Biochemist: The target is a class I SAM-dependent methyltransferase from Bacteroidota, possibly just one domain of it, and the binder is a nanobody.

Target sequence: MATREQLLSLLPKNGVVAELGVDHGDFSQKILEICQPFKLHLVDVWKSERYPEKLFHEVGKKFQSEIKNGIVEINRGLSTVVVNQFPDKYFDWIYIDTAHTYSVTKAELETYLPKMKQGGIIAGHDFIVGEIDVPWKYGVIEAVYEFCTSHDWEIIYLTMERGISPSFAIRELVSS

Starting nanobody: EVQLVESGGGLVQAGGSLRLSCVASGITIRNLELAWYRQPPGNERDWVATILNGRTRYADSVKGRFTVSRDNAKNTLYLQMNSLEPEDTATYYCWDHKHNIWGQGTLVTVSS

Structure prediction before any mutation:
């Protein structure tokens, strides 16, 4: 049984990496512990109806030493806008955990594609049709499948974790 | 006002060495994240090396042959390139992450 922490253990260490969709930074802390990145970009809007700045400040405080040391950089904004801050061929891998819709996932995959180093990995969460108890559908599966078939990428990892939506990892096919 | 200017490129035979310089003006490079990229003829720009807070990282294709360093007193980033191969032929650019600024590039040609 593969968990998303086990997925992290399979990702390259000492890389330049990003988490798109950070929320409280709990998964971000696992990334730091398991992957030991050279640099981690935390990308999120950090917005709520009542206390829009509280979560942002908590995350900043949580990683205060890593930010001071240059290991962590906070990039506040929409993932598809923040992407313009990065050069092409920059990321060793990214992890997408933002919105679970087709349109957002597709936009993230397409806009971050040129930002990936050759052999880089795109991972993400919510690789599932939808939640059983709610009436709306996810679009992550459709976006990932379309991306892979359109750009000659392959799914290399899928997780099966009790009580948590699956995660995926994809990589460009090596042509022969 | 903020500029990065690369120099030190040229023609060199395989197995030779070159040292590239990137002189910064209008900013102080101390503690900045700085990188070298290269663009081979007819190809996309690709990452070579990064220096951040005394830590360095290299592309697999150059590891063990190239060394990135900085001299804060001269406000200059260096790339020492040893054991050069024809595949190292490219225009080399320095990059400053904080200001998102690139130099104009310096051409390195490695003949066989």
């Amino acid at each position: 049984m593969a968990t998303r922490e086990q997925l992290l253990s399979l990702l390259p260490k000492n890389g330049v990496v990003a988490e798109l969709g950070v929320d409280h930074g709990d998964f971000s802390q696992k990334i730091l512990e398991i992957c030991q990145p050279f640099k981690l970009h935390l990308v999120d809007v950090w917005k709520s109806e009542r206390y829009p700045e509280k979560l942002f400040h908590e995350v900043g405080k949580k990683f205060q030493s890593e930010i001071k040391n240059g290991i962590v950089e906070i990039n506040r904004g929409l993932s598809t806008v923040v992407v313009n801050q990065f050069p092409d061929k920059y990321f060793d891998w990214i992890y997408i955990d933002t919105a679970h819709t087709y349109s957002v996932t597709k936009a993230e995959l397409e806009t971050y594609l040129p930002k990936m180093k050759q052999g880089g990995i795109i991972a993400g969460h919510d690789f599932i049709v939808g939640e059983i108890d709610v009436p709306w559908k996810y679009g992550v599966i459709e976006a990932v499948y379309e991306f892979c078939t359109s750009h000659d990428w392959e799914i290399i990892y899928l997780t099966m974790e009790r009580g948590i939506s699956p995660s995926f990892a994809i990589r460009e096919l090596v042509s022969s | 006002e903020v500029q990065l200017v690369e120099s030190g490129g040229g023609l060199v035979q395989a197995g030779g060495s070159l040292r590239l310089s990137c002189v910064a003006s209008g900013i102080t490079i101390r503690n900045l994240e700085l990188a070298w990229y290269r663009q081979p003829p007819g190809n996309e720009r690709d990452w070579v090396a990064t220096i951040l807070n005394g830590r360095t990282r290299y592309a697999d294709s150059v590891k063990g042959r190239f060394t990135v360093s900085r001299d804060n007193a001269k406000n200059t980033l260096y790339l020492q390139m040893n054991s050069l191969e024809p595949e190292d032929t490219a225009t080399y650019y320095c990059w400053d992450h904080k200001h998102n600024i690139w130099g104009q590039g310096t051409l390195v040609t490695v003949s066989s």

Where do they meet?

Structural biologist: Mostly on target loops bearing F38, P87 and Y90, beside strand residues K39 and E73 and helix residues N69 and Q85. Numbering is sequential along each chain, without an antibody scheme. All structures and binding changes here are computational predictions, not observations.

Biochemist: The starting design is our running best. Its W95, in CDR3, rests against the target's P87 and Y90. Is the W95Y variant a stronger binder?

Structural biologist: No, it is predicted to be far weaker, with no reliable pose. Tyrosine's smaller, more polar ring probably covers this patch less well than the indole.

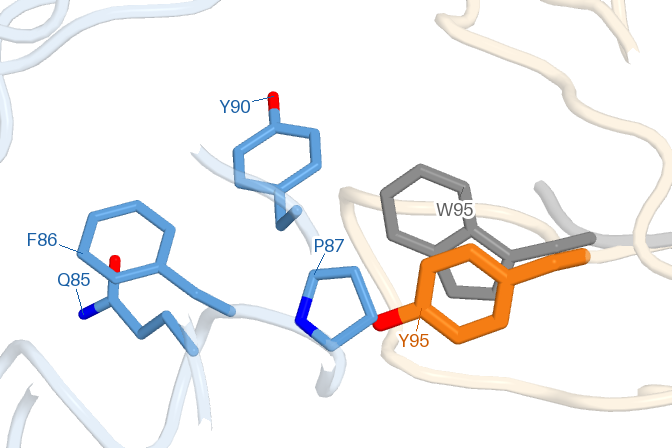
W95Y near target P87 and Y90, with the old side chain gray, the new one orange and target residues blue. The close-ups each come from a single predicted structure, whose polar contacts are dashed; the text follows the consensus of the predictions, so the two can differ.

Biochemist: Take T50R and R57K in CDR2, with N100H in CDR3. T50 touches target F38, and N100 grazes N84. R57 contacts N14 and F38 and forms a salt bridge with D92, near the positive K117. Should this design bind worse?

Structural biologist: Yes, much worse by prediction, and its placement is uncertain. A long arginine at 50 might crowd F38, but the three effects cannot be separated.

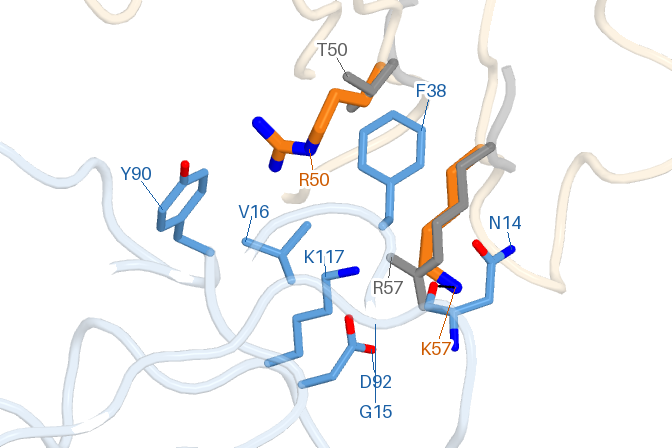
R57K and T50R near target N14, F38 and D92.

Biochemist: E33, in CDR1, forms a salt bridge with target K39, though it also sits near the acidic E73. Is complex formation favored or disfavored by E33Y?

Structural biologist: Strongly disfavored in the model, which settles on no pose. Tyrosine removes the charge paired with K39 and adds bulk, and either could be responsible.

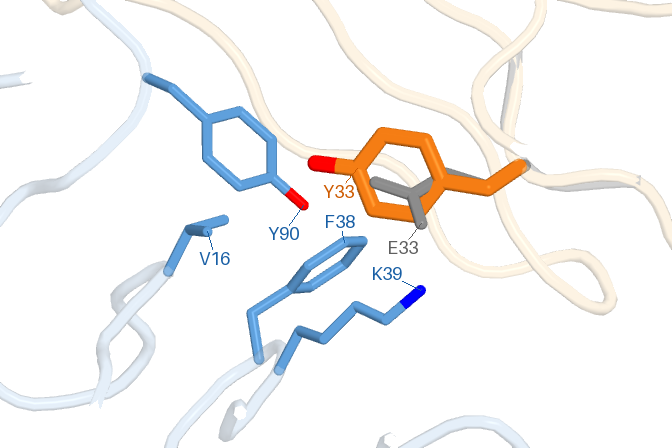
E33Y laid onto the earlier design's pose, near target F38, K39 and Y90.

Biochemist: H97, in CDR3, touches and hydrogen-bonds to target E73. Does H97R compromise binding?

Structural biologist: No, it is a predicted improvement and becomes the running best. Arginine forms a salt bridge with E73, bonds to the Q85 backbone and lies against F86. These gains apparently outweigh its proximity to the positive K39.

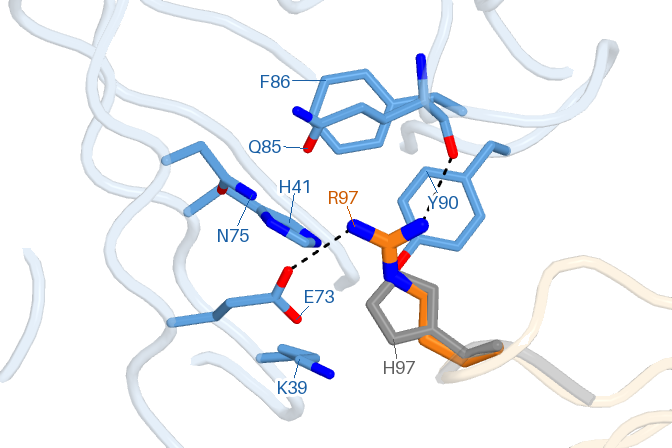
H97R near target K39, E73, Q85 and F86.

Biochemist: With arginine now engaging target E73, Q85 and F86, is the R97L variant a poorer binder?

Structural biologist: Yes, poorer in the prediction. Leucine touches target Y90 instead, but offers neither charge nor hydrogen bonds, so the likely cost is leaving E73 without its partner. R97 stays.

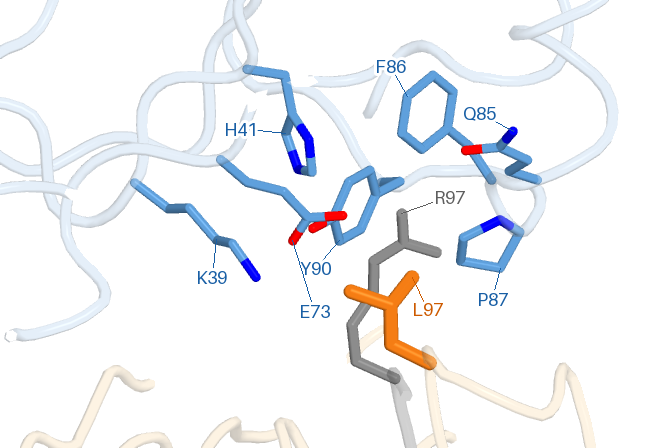
R97L near target E73, F86 and Y90.

Biochemist: L52, in CDR2, sits against target F38 and G70. Classify the effect of L52G on binding as increased, decreased or unchanged.

Structural biologist: Greatly decreased, as modelled, with no dependable arrangement of the complex. Glycine presumably leaves part of F38 uncovered and may loosen the binder's loop.

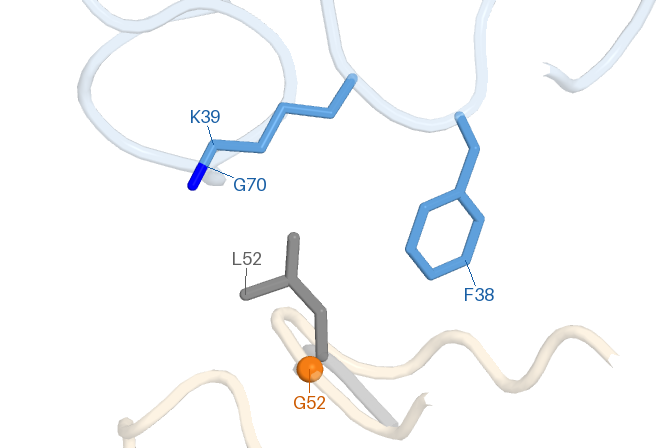
L52G laid onto the earlier design's pose, near target F38 and G70.

Biochemist: L52F replaces that same leucine, against F38 and G70, with an aromatic ring. Is it a stronger binder?

Structural biologist: No, the prediction is weaker. Phenylalanine keeps both contacts and reaches target K39, while the binder's E33 loses its packing against that lysine. The larger ring seems to disturb its neighbors.

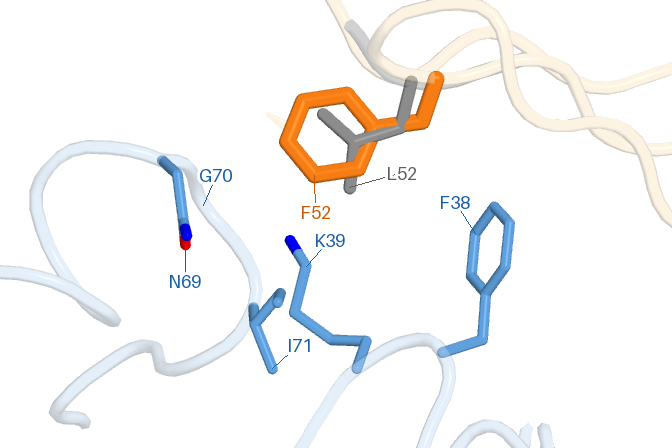
L52F near target F38, K39 and G70.

Biochemist: Consider R57K alone. The arginine bonds to the target's N14 backbone, touches G15 and F38, and pairs with D92 near K117. Should the variant bind worse?

Structural biologist: No, it is expected to bind better and becomes the running best. Lysine gives up N14 but keeps the rest, and the binder's E33 gains a hydrogen bond to target Y90. A slimmer side chain may let the interface settle. This also suggests that the earlier triple substitution suffered from T50R, N100H or their combination.

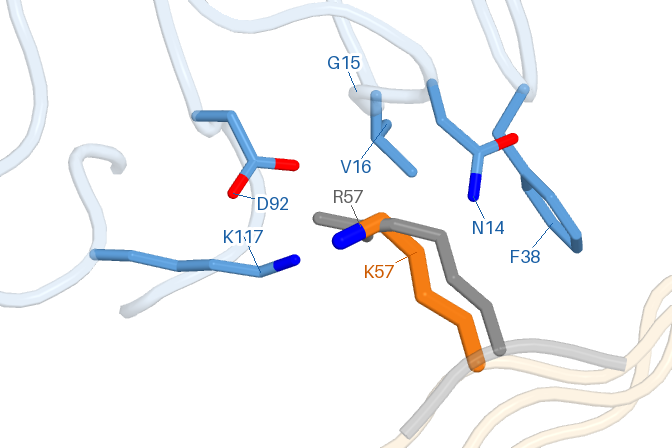
R57K near target N14, G15, F38 and D92.

Biochemist: R97 now touches target H41 and F86, hydrogen-bonds to Q85 and pairs with E73. Does R97N favor or disfavor complex formation?

Structural biologist: It disfavors it, according to the model. Asparagine hydrogen-bonds to E73 but loses the other contacts, and the binder's E33 packs less against K39. Polarity alone seems insufficient without the reach to F86.

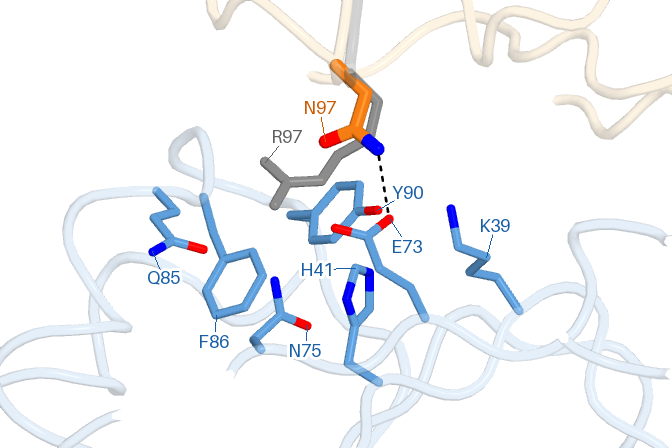
R97N near target E73, Q85 and F86.

Biochemist: Take T50I, R55P and R97Q together. T50 and R55, both in CDR2, touch target F38, and R55 also bonds to its backbone. R97 engages H41, E73, Q85 and F86. Does this set compromise binding?

Structural biologist: Yes, severely in the prediction, leaving no trustworthy pose. Proline cannot donate a hydrogen bond and may distort CDR2, while glutamine cannot form a salt bridge. No single substitution can be assigned the blame.

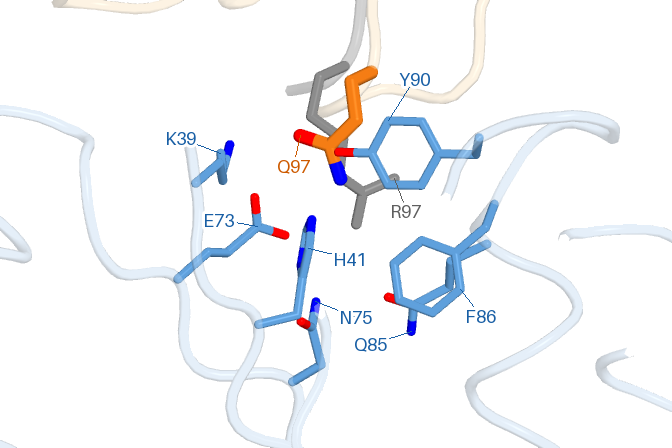
R97Q laid onto the earlier design's pose, near target E73, Q85 and F86.

Biochemist: R30, in CDR1, has no consistent contact with the target. Is the R30K variant a poorer binder?

Structural biologist: No, it is predicted to be equivalent. Lysine finds no steady partner either, as suits a conservative change away from the interface. Elsewhere, the binder's E44 comes near the like-charged target D88, without evident cost. R30 stays.

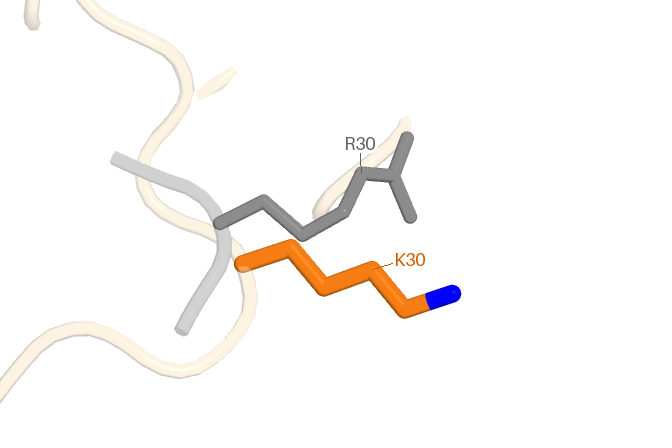
R30K, with no target residue close enough to be drawn.

Biochemist: N53, in CDR2, hydrogen-bonds to the target's N69 backbone. Does N53R increase binding, decrease it or leave it unchanged?

Structural biologist: Computed binding is essentially unchanged. Arginine bonds to the backbones of both K68 and N69 and lies along N69. Restraining a flexible side chain may offset the extra contacts, and N53 is retained.

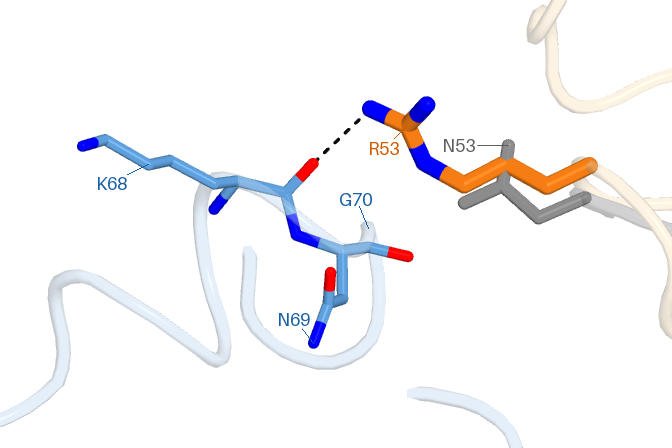
N53R near target K68, N69 and G70.

Biochemist: N100 only brushes target N84 and Q85. Is the N100K variant a stronger binder?

Structural biologist: No, it is predicted to bind about as well. Lysine settles against Q85, but this peripheral contact seems to add little, and the running best stands.

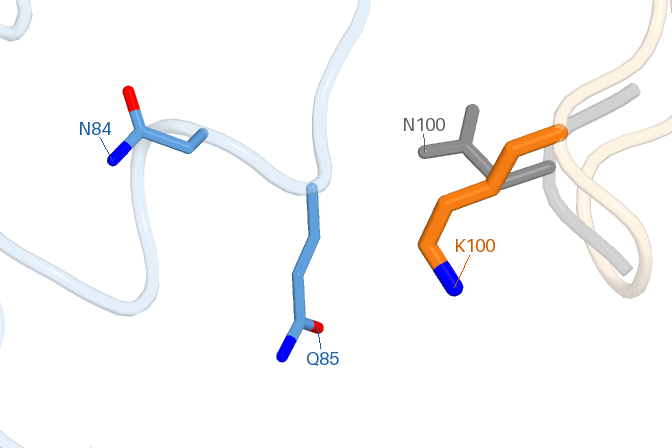
N100K near target N84 and Q85.

Biochemist: R55 lies against target F38 and hydrogen-bonds to its backbone. Should R55I bind worse than the running best?

Structural biologist: Yes, far worse by prediction, with no clear docking position. Isoleucine is hydrophobic, but its short, branched side chain cannot supply that hydrogen bond, which may help anchor CDR2.

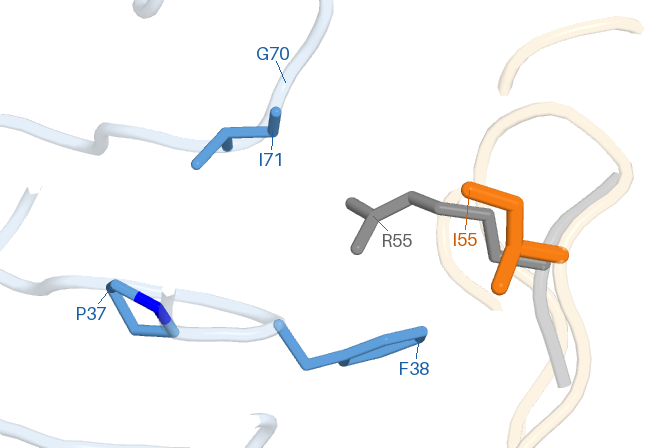
R55I near target P37, F38 and G70.

Biochemist: Combine K57L, R97H and N100K. K57 touches target G15 and F38 and pairs with D92 near K117. R97 engages H41, E73, Q85 and F86, and N100 skims N84 and Q85. Is complex formation favored or disfavored?

Structural biologist: Favored in the model, so all three enter the running best. L57 lies against N14 and F38, H97 bonds to E73 and touches F86, and K100 rests on Q85 and bonds to its backbone. Packing on target Y90 shifts from the binder's W95 to E33.

Leucine gives up the D92 salt bridge but may relieve repulsion from K117. It is a plausible contributor, since N100K alone was neutral and histidine previously trailed arginine, but it is not isolated. K100 might also compensate for the Q85 bonds lost with R97.

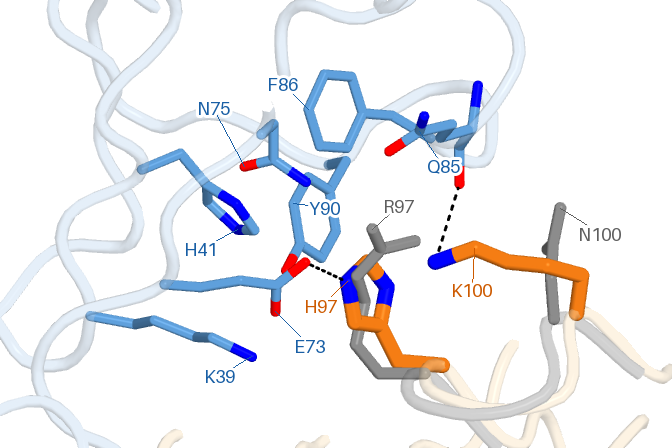
R97H and N100K near target E73, Q85 and F86.

Biochemist: In this design, L52 still touches target F38. Does L52V compromise binding?

Structural biologist: Yes, the prediction is weaker. Valine retains contact with F38, and the binder's R55 gains a bond to the target's G70 backbone, so the contacts do not explain the decline. Considering glycine and phenylalanine too, leucine's size and shape probably fit best.

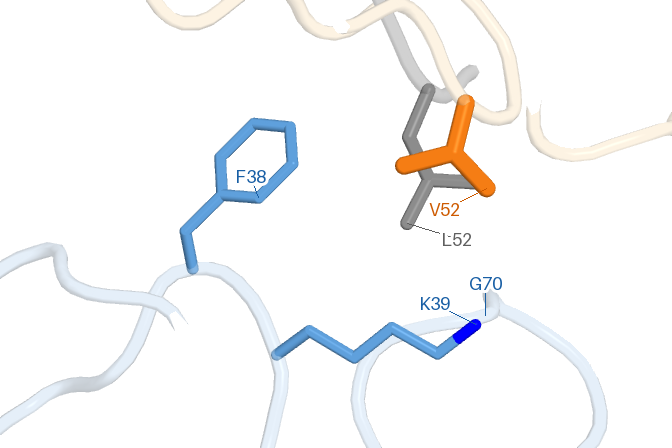
L52V near target F38, K39 and G70.

Biochemist: Take E33S, L52V and R55K. E33 pairs with target K39 and both touches and hydrogen-bonds to Y90. L52 and R55 contact F38, with R55 bonding to its backbone. Is this a poorer binder?

Structural biologist: Yes, far poorer as modelled, with no credible pose. Valine is already unfavorable alone, serine removes the salt bridge, and lysine may not reproduce arginine's geometry. Their shares of the loss are unknown.

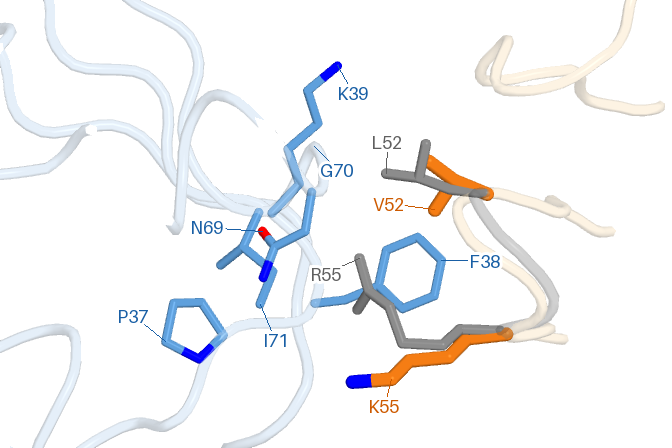
R55K and L52V laid onto the earlier design's pose, near target F38, K39 and G70.

Biochemist: Which design is best overall?

Structural biologist: The one from K57L, R97H and N100K. Because position 97 returns to histidine, it differs from the start only by R57L and N100K. It is predicted to bind far better than the start, with a confidently modelled interface.

Its sequence is: EVQLVESGGGLVQAGGSLRLSCVASGITIRNLELAWYRQPPGNERDWVATILNGRTLYADSVKGRFTVSRDNAKNTLYLQMNSLEPEDTATYYCWDHKHKIWGQGTLVTVSS

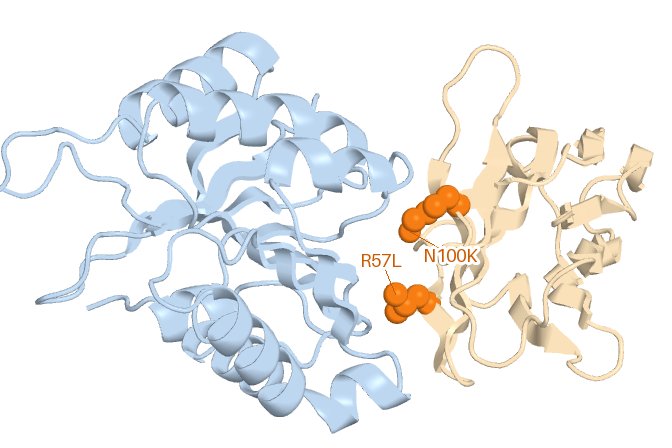
The whole final complex, with the target pale blue, the binder pale orange and side chains differing from the start as orange spheres.

Biochemist: What does this target want from a binder?

Structural biologist: The predictions favor surrounding target F38 with the binder's T50, L52, R55 and L57. Position 52 prefers leucine to smaller or larger replacements, and 55 prefers arginine, which can both pack and bond to the backbone. Position 57 need not be charged.

They also favor an acidic E33 facing target K39 and Y90, and a broad W95 ring on P87, which the framework's Y37 and W102 also touch. Position 97 does best with arginine or histidine, each able to bond to E73 while reaching F86. Positions 30, 53 and 100 tolerate the single substitutions tried.

The changes to avoid, by these predictions, are removing the acid at 33, shrinking the ring at 95, resizing 52, losing the hydrogen-bond donor at 55, and putting leucine or asparagine at 97.